# Reading the interface between a minibinder and tRNA-specific adenosine deaminase

The target, tRNA-specific adenosine deaminase: MIRMDIDTYFMSIAELVKKRSTCIKQHVGAVLVKDSYIISTGYNGAPRGLPHCSEETCLRQTLGSLEKSHLCRGVHAEQNTIIQAAIHGVSTENSTVYSTHFPCMSCTKILINAGVKEIVYARDYDLDNEIKMSMIRDAGVRVKKLLLSD

The starting binder, 87 residues long: GFEEELYRELGEESRLLDEASADFRAEAAEIRRQYQAVLAAGGDERKEARIEAEMHRAQMRHERREDRIMDRVIRRVQAIMPRMKAA

This is the structural model for those sequences.
Amino acid sequence: MIRMDIDTYFMSIAELVKKRSTCIKQHVGAVLVKDSYIISTGYNGAPRGLPHCSEETCLRQTLGSLEKSHLCRGVHAEQNTIIQAAIHGVSTENSTVYSTHFPCMSCTKILINAGVKEIVYARDYDLDNEIKMSMIRDAGVRVKKLLLSD
Amino acid sequence: GFEEELYRELGEESRLLDEASADFRAEAAEIRRQYQAVLAAGGDERKEARIEAEMHRAQMRHERREDRIMDRVIRRVQAIMPRMKAA
């Protein structure tokens, strides 16, 4: 145990999940943990059953307008952890999410409503986290950045 | 010891995922090459549909291979976790 605590161990699993990402722009992995059991995993990419994204099919690359980035069909890693738990019939209430990156606004809202009680992340996602942090705190959700050696 | 075994397992699964990814990339590149050849020859709806179905099947096989790797990781973690909590 001295070389790896539980949080570091679960984040290492999220890093493995990240390798499955099918997004060409950013790779994100997440695991959802309840009572020290992994209840689901998620990685970002095109919806199940659709072709994987490519340079030719990525809507964020093929659309010329910066207002059209919301048309990206990728499902986020954090969203997929909640969806996978739902598919498995497992409650997400009082769980901890381990994500390789700080969740975006949409993912933050979903995690709060899923009853997640703690968000552990390794990397910052964007420059303006204060709105998301305020919302997380107001919802009574704990948040911490895991500082990993190397 | 316990720590050594965890590092070995996580490193092994990382290698297996990298291997699966490389295998899929090679298969997908070959399928894409076949598709482009059909298009360059003027197109053929039946051949195009067949190749698209082949890509879909390759993606599903790849996803299932990765699922099996991750299922193994999760099972091993659940077997180890009681000892980690007790320490």

The binder laid two helices across a site with two kinds of surface. Target Y9, I13 and L16 formed a hydrophobic helical face, with Y37 and I38 on a nearby strand. Farther along, target K19 and R20 offered positive charges, and a loop presented H52.

All structures here were modeled, so read each effect on binding as a prediction rather than a measurement. Mutations always refer to the binder, and each design was compared with the current lead, initially the starting sequence.

## Design 1: R83L

R83, near the end of the second helix, had no steady contact with the target. When R83L was introduced, predicted binding held steady. Leucine found no partner either, suggesting that the interface was indifferent to this charge. The lead kept R83.

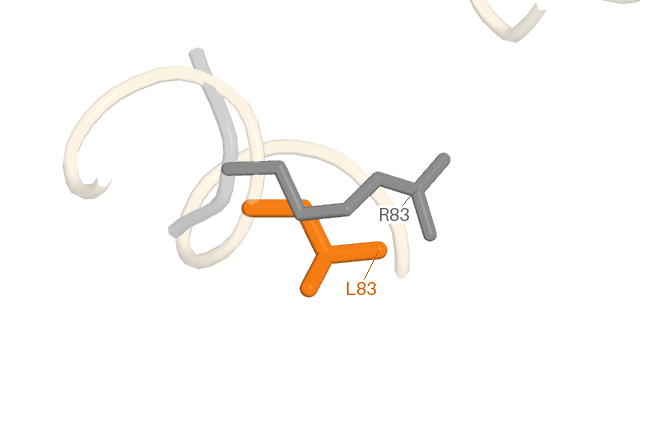
R83L, with the old side chain in gray and the new in orange; target residues, otherwise blue, are too distant to appear. Dashes in these pictures mark polar contacts in a single prediction; the text counts only contacts that most of the models share.

## Design 2: P82G

Neighboring P82 also lacked a lasting target contact. The P82G variant was predicted to bind less strongly and was set aside. Glycine added no contact, while binder M84 lost target I6 and binder K85 lost target S36. Trading rigid proline for flexible glycine may have loosened the end of the helix.

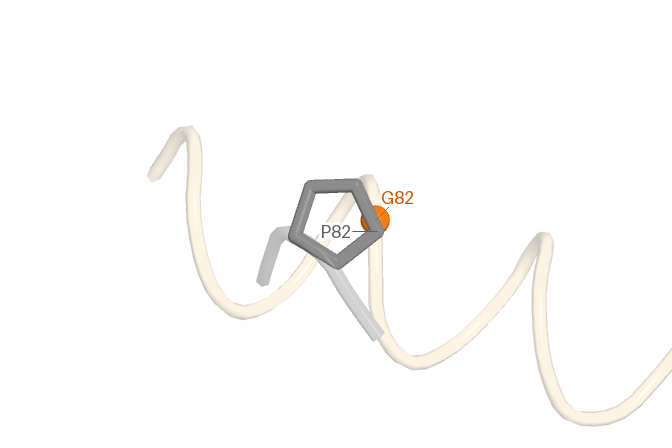
P82G, with no target residue near enough to draw.

## Design 3: E66D

E66, in the second helix, lay against target R20 and formed a salt bridge with it. Under E66D, computed affinity was about the same. Aspartate preserved both interactions, so a shorter acid apparently reached the arginine well enough. E66 stayed.

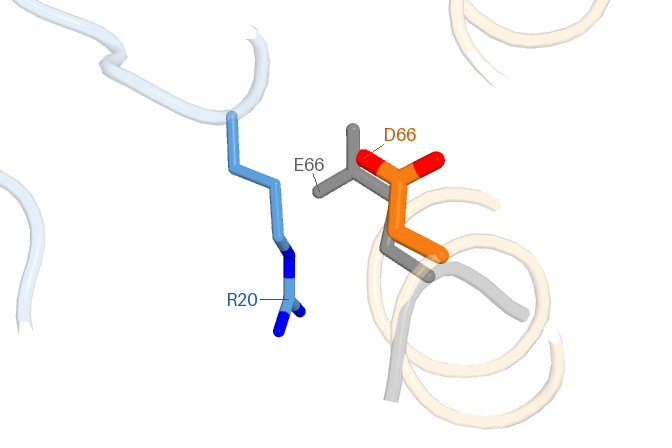
E66D beside target R20.

## Design 4: E63M

One turn earlier, the backbone of E63 hydrogen-bonded to target R20. The binder with E63M was expected to bind less avidly than the current lead. Methionine rested against target H52, but the bond to R20 disappeared. A nonpolar side chain probably suited these polar surroundings poorly, and it was not kept.

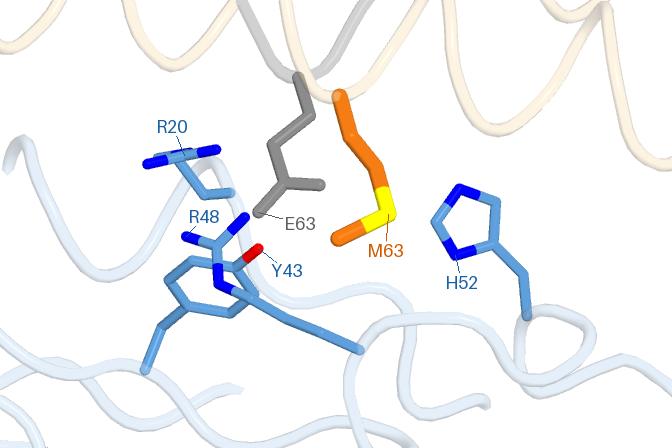
E63M among target R20, Y43, R48 and H52.

## Design 5: I74V/Q78N

On the second helix, I74 touched target I38 and Q78 touched target Y37. Applied together, I74V/Q78N was predicted to benefit binding, and this design became the current lead.

V74 still met I38, while N78 contacted both strand residues and hydrogen-bonded to the backbone of I38. Binder P82 also reached Y37. The shorter amide may have been better placed to pair with the strand, although neither mutation was tested alone.

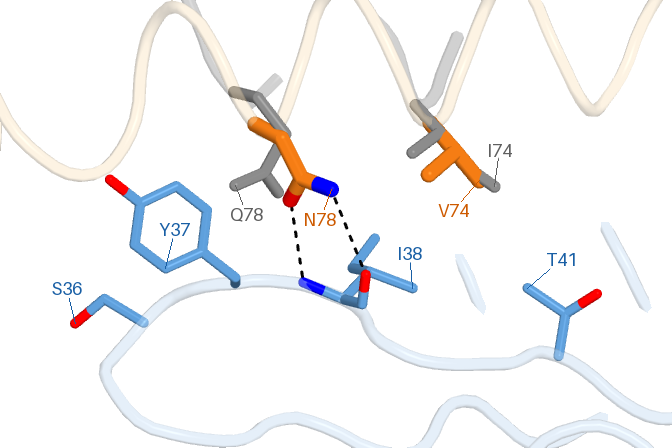
I74V/Q78N with target S36, Y37, I38 and T41.

## Design 6: Y7H

Y7, in the first helix, had no consistent target partner in this lead. When Y7H was introduced, modeled binding barely changed. Histidine made no steady contact either, which probably explains the indifference. Tyrosine was retained.

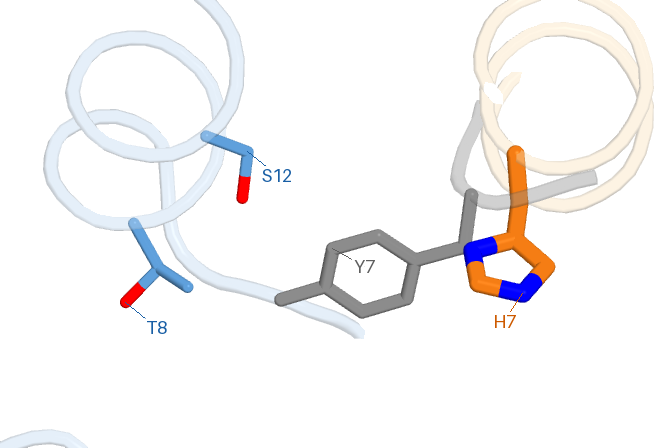
Y7H near target T8 and S12.

## Design 7: V73F

In the current lead, V73 on the second helix leaned against target L16. The V73F variant was predicted to bind more strongly and became the new lead.

The ring packed against target I13, while binder L10 and E13 picked up target L16 and the backbone of binder L6 hydrogen-bonded to target Y9. Some contacts with target K19, G49 and H52 were lost. The larger side chain plausibly filled out the hydrophobic interface and shifted how the first helix sat.

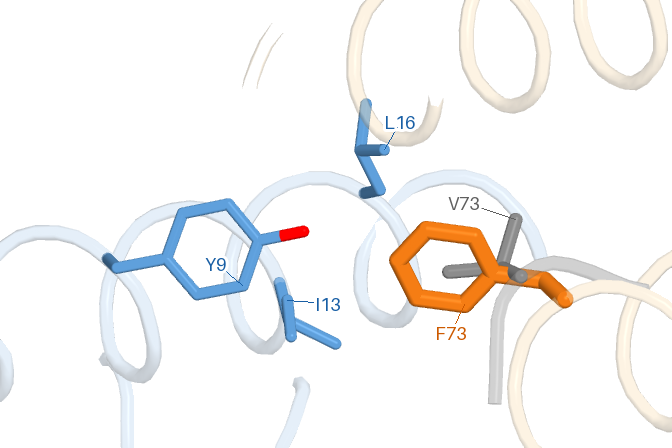
V73F with target Y9, I13 and L16.

## Design 8: V74L/K85M

V74 touched target I38, and K85, at the tip of the second helix, touched target S36. Under V74L/K85M, predicted affinity fell sharply, and the pair was dropped.

L74 contacted target I38 and T41, and M85 moved to target I6. Farther away, binder H56 and M60 lost their packing against target P51 and G49. Extra contact at one end may have pulled the helix from the loop at the other, but the effects of the two mutations could not be separated.

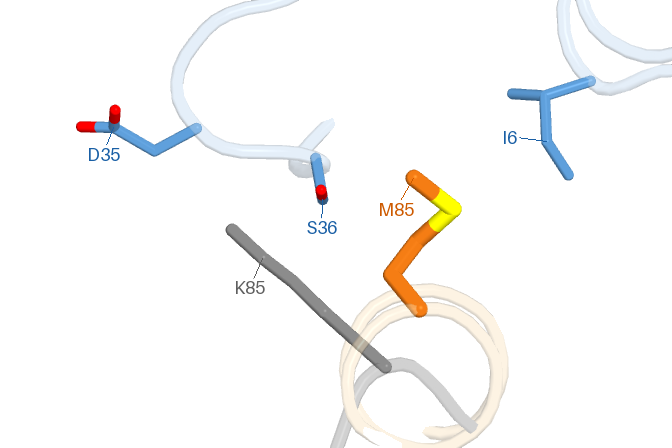
K85M near target I6, D35 and S36.

## Design 9: L6F/S14W

On the first helix, L6 touched target M4 and Y9, with its backbone hydrogen-bonded to the latter. S14 touched target L16 and hydrogen-bonded to target K19. The binder with L6F/S14W was expected to bind about as avidly as the current lead.

F6 met target Y9 and I13, and W14 covered target E15, L16 and K19. Both original hydrogen bonds vanished, however, and binder L10 lost Y9 and I13. Gains and losses may have canceled, and neither mutation was kept.

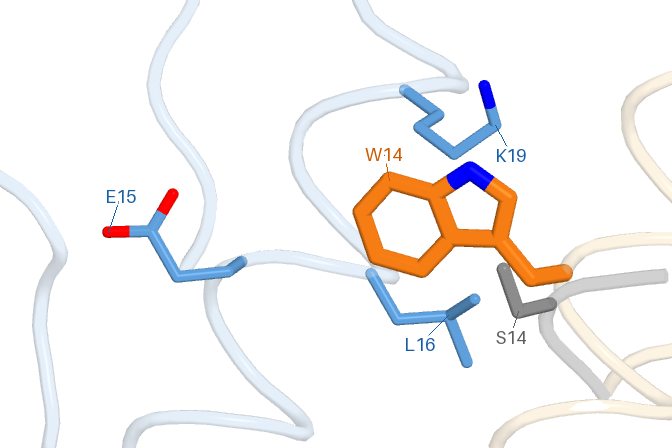
S14W alongside target E15, L16 and K19.

## Design 10: L10M/E13Q

L10 nestled among target Y9, S12, I13 and L16, while E13, a turn along the first helix, touched L16. L10M/E13Q was predicted to be detrimental to binding and was not carried forward.

Both new side chains contacted only target L16. The loss of leucine's broad packing is a plausible cause, although a contribution from E13Q could not be excluded.

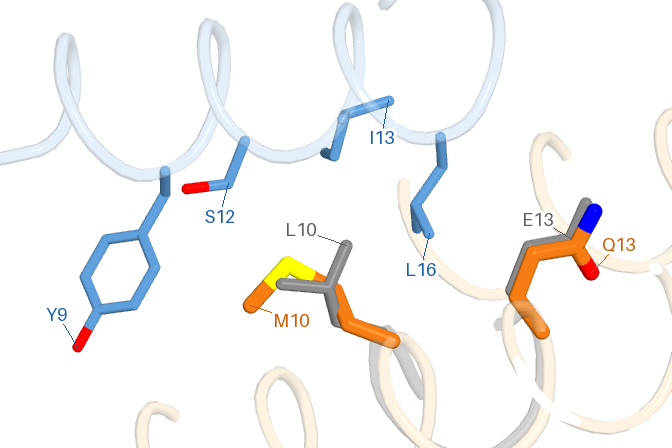
L10M/E13Q with target Y9, S12, I13 and L16.

## Design 11: L10V

L10V changed only the leucine that spanned target Y9, S12, I13 and L16. When it entered the current lead, predicted binding declined steeply. Valine retained just Y9, and the distant salt bridge between binder D67 and target R48 was lost. A shorter side chain with no compensating interaction may have unsettled the binder's placement. L10 stayed.

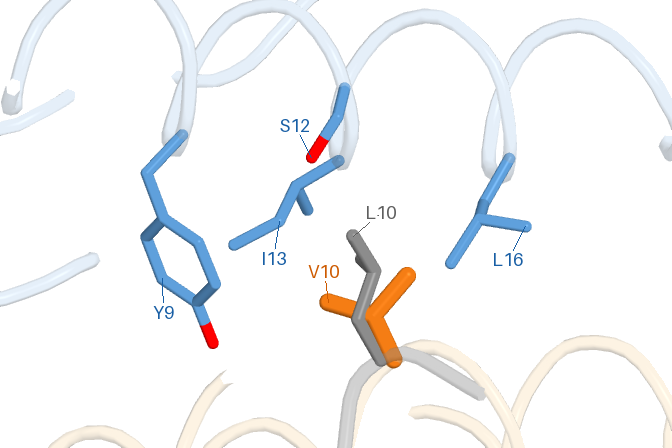
L10V facing target Y9, S12, I13 and L16.

## Design 12: E63A/N78Y

In this lead, E63 packed against and hydrogen-bonded to target H52, besides its backbone bond to target R20. N78 contacted target Y37 and I38 and bonded to the strand's backbone. The E63A/N78Y variant was predicted to bind far less strongly and was discarded.

It could not be placed reliably on the target, leaving no new contacts to interpret. Removing hydrogen-bonding side chains from separate parts of the site was probably costly, though each mutation's share is unknown.

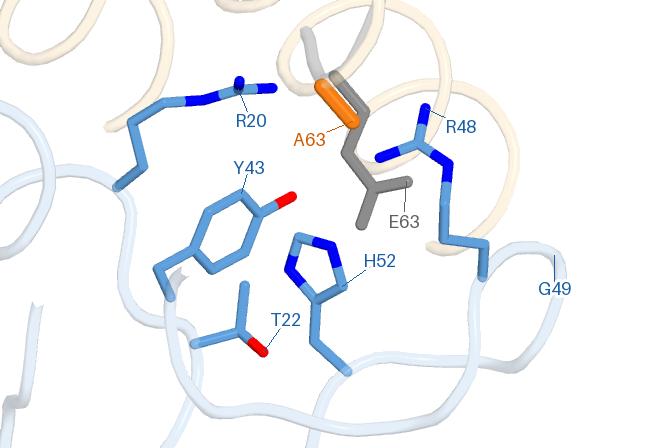
E63A, superimposed on the earlier design's pose, with target R20, T22, Y43, R48, G49 and H52.

## Design 13: E63L

E63L replaced the same partner of target R20 and H52 while leaving binder N78 intact. Under this mutation, computed affinity dropped greatly, and again no trustworthy bound arrangement emerged. Together with E63M, this suggests that the position needs glutamate's charge or hydrogen bonding, which hydrophobic bulk cannot supply. The lead kept E63.

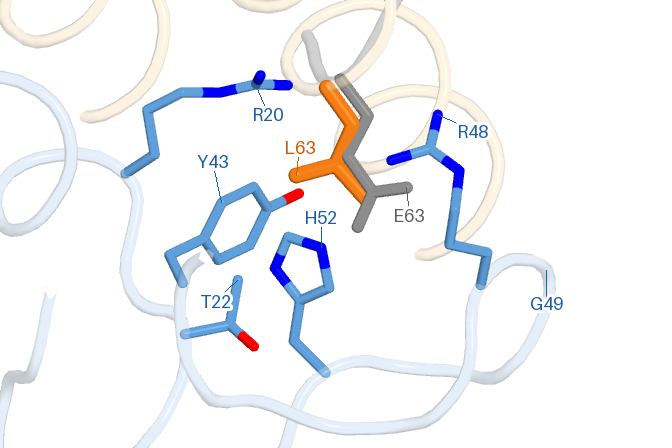
E63L, overlaid on the earlier design's pose, among target R20, T22, Y43, R48, G49 and H52.

## Design 14: E13A

Binder E13 lay against target L16 without forming a salt bridge to the target. The binder with E13A was expected to bind more avidly than the current lead, and it took over that role.

Alanine only grazed L16, but binder M70 and F73 now packed against that leucine, while binder S14 ceased to. Removing a charged group beside a hydrophobic patch may have let better-suited neighbors close in.

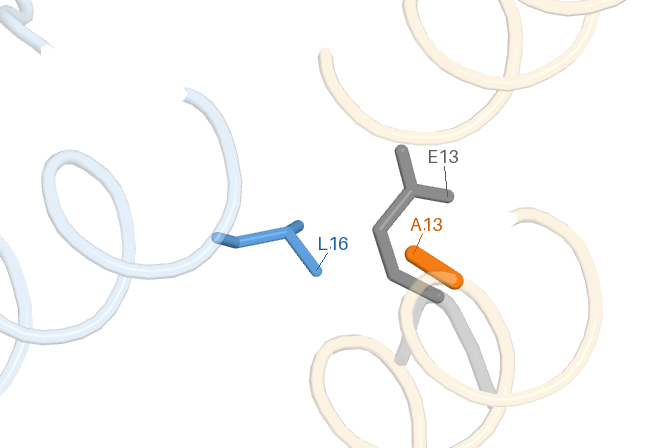
E13A next to target L16.

## Design 15: Y35F

Y35, far along the first helix, made no persistent target contact. Applied to this binder, Y35F was predicted to be neutral. Phenylalanine also stayed clear of the target, so the missing hydroxyl probably had no role in binding. The mutation was not adopted.

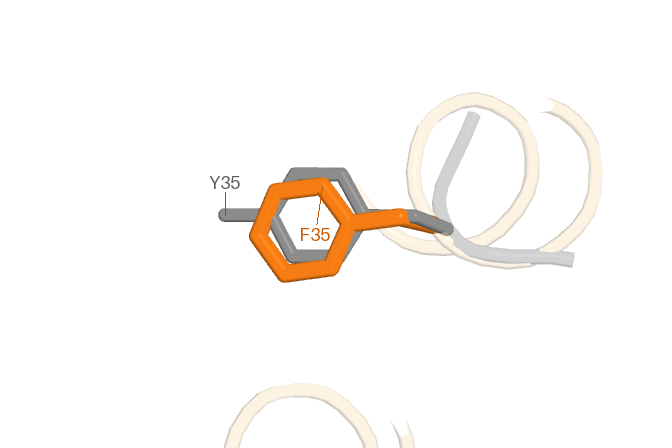
Y35F, with no target residue within drawing distance.

## Design 16: F73M

F73 now contacted both target I13 and L16. When F73M was introduced, predicted binding remained about level. Methionine kept I13 but lost L16, as did binder M70, while binder V77 gained target Y9. A long hydrophobic side chain apparently sufficed without an aromatic ring. F73 remained in the lead.

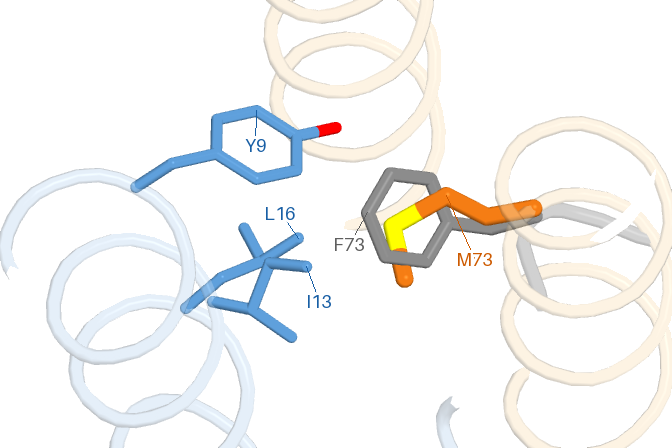
F73M with target Y9, I13 and L16.

## Design 17: L10T

L10 still sat among target Y9, S12, I13 and L16. The L10T variant was predicted to bind about as strongly, leaving the lead unchanged.

Threonine gave up that packing but hydrogen-bonded to Y9. It resembles valine in size and branching, so its hydroxyl may have supplied the compensation that L10V lacked. That comparison is imperfect, because the lead had since acquired E13A.

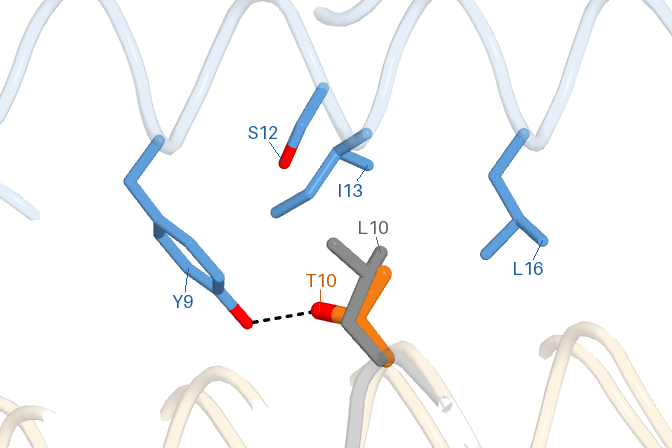
L10T among target Y9, S12, I13 and L16.

## Design 18: Y7F

In the current lead, Y7 rested against target M4 and Y9. Under Y7F, modeled affinity held steady. Phenylalanine only brushed those residues, suggesting that this packing contributed little, in keeping with the earlier tolerance of histidine. Y7 was kept.

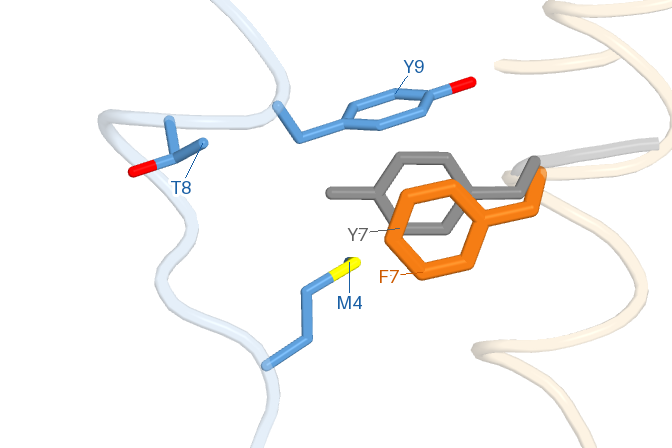
Y7F near target M4, T8 and Y9.

## The best design and what the predictions favor

The best design combined E13A/V73F/I74V/Q78N. It had a confidently modeled interface and was predicted to bind far better than the starting binder.

Its sequence: GFEEELYRELGEASRLLDEASADFRAEAAEIRRQYQAVLAAGGDERKEARIEAEMHRAQMRHERREDRIMDRFVRRVNAIMPRMKAA

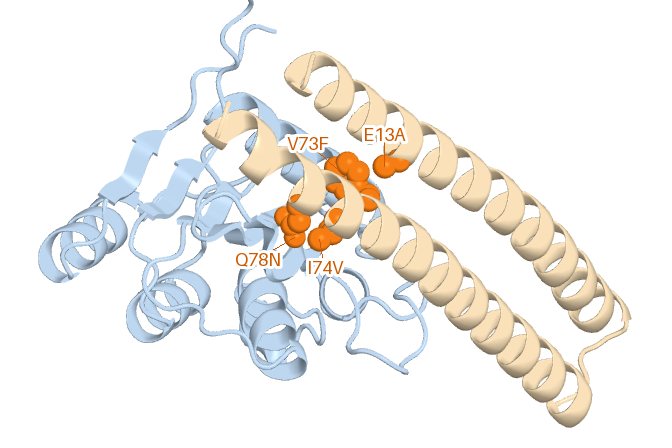
The final complex, with the target in pale blue, the binder in pale orange and side chains that differ from the start as orange spheres.

Against the target's hydrophobic helix, the predictions favor a large nonpolar side chain at binder position 73, either phenylalanine or methionine, and alanine over glutamate at position 13. Binder L10 provides broad packing there, supported by L6, M70 and M81, although a hydrogen-bonding threonine was tolerated at position 10. Along the target strand, they favor binder V74 together with N78, whose amide can bond to the backbone of target I38.

On the polar side, they favor keeping binder E63 beside target R20 and H52. Binder D18, E66 and D67 supply acidic partners for target K19, R20 and R48, though of these acids only E66 was varied, with aspartate serving about equally well.

The predictions argue against nonpolar replacements at binder position 63, valine at 10, glycine at 82, and the pairs V74L/K85M and L10M/E13Q. Added bulk brought no dependable gain, and the favored side chains were those that fit their own patch while leaving the rest of the interface largely seated.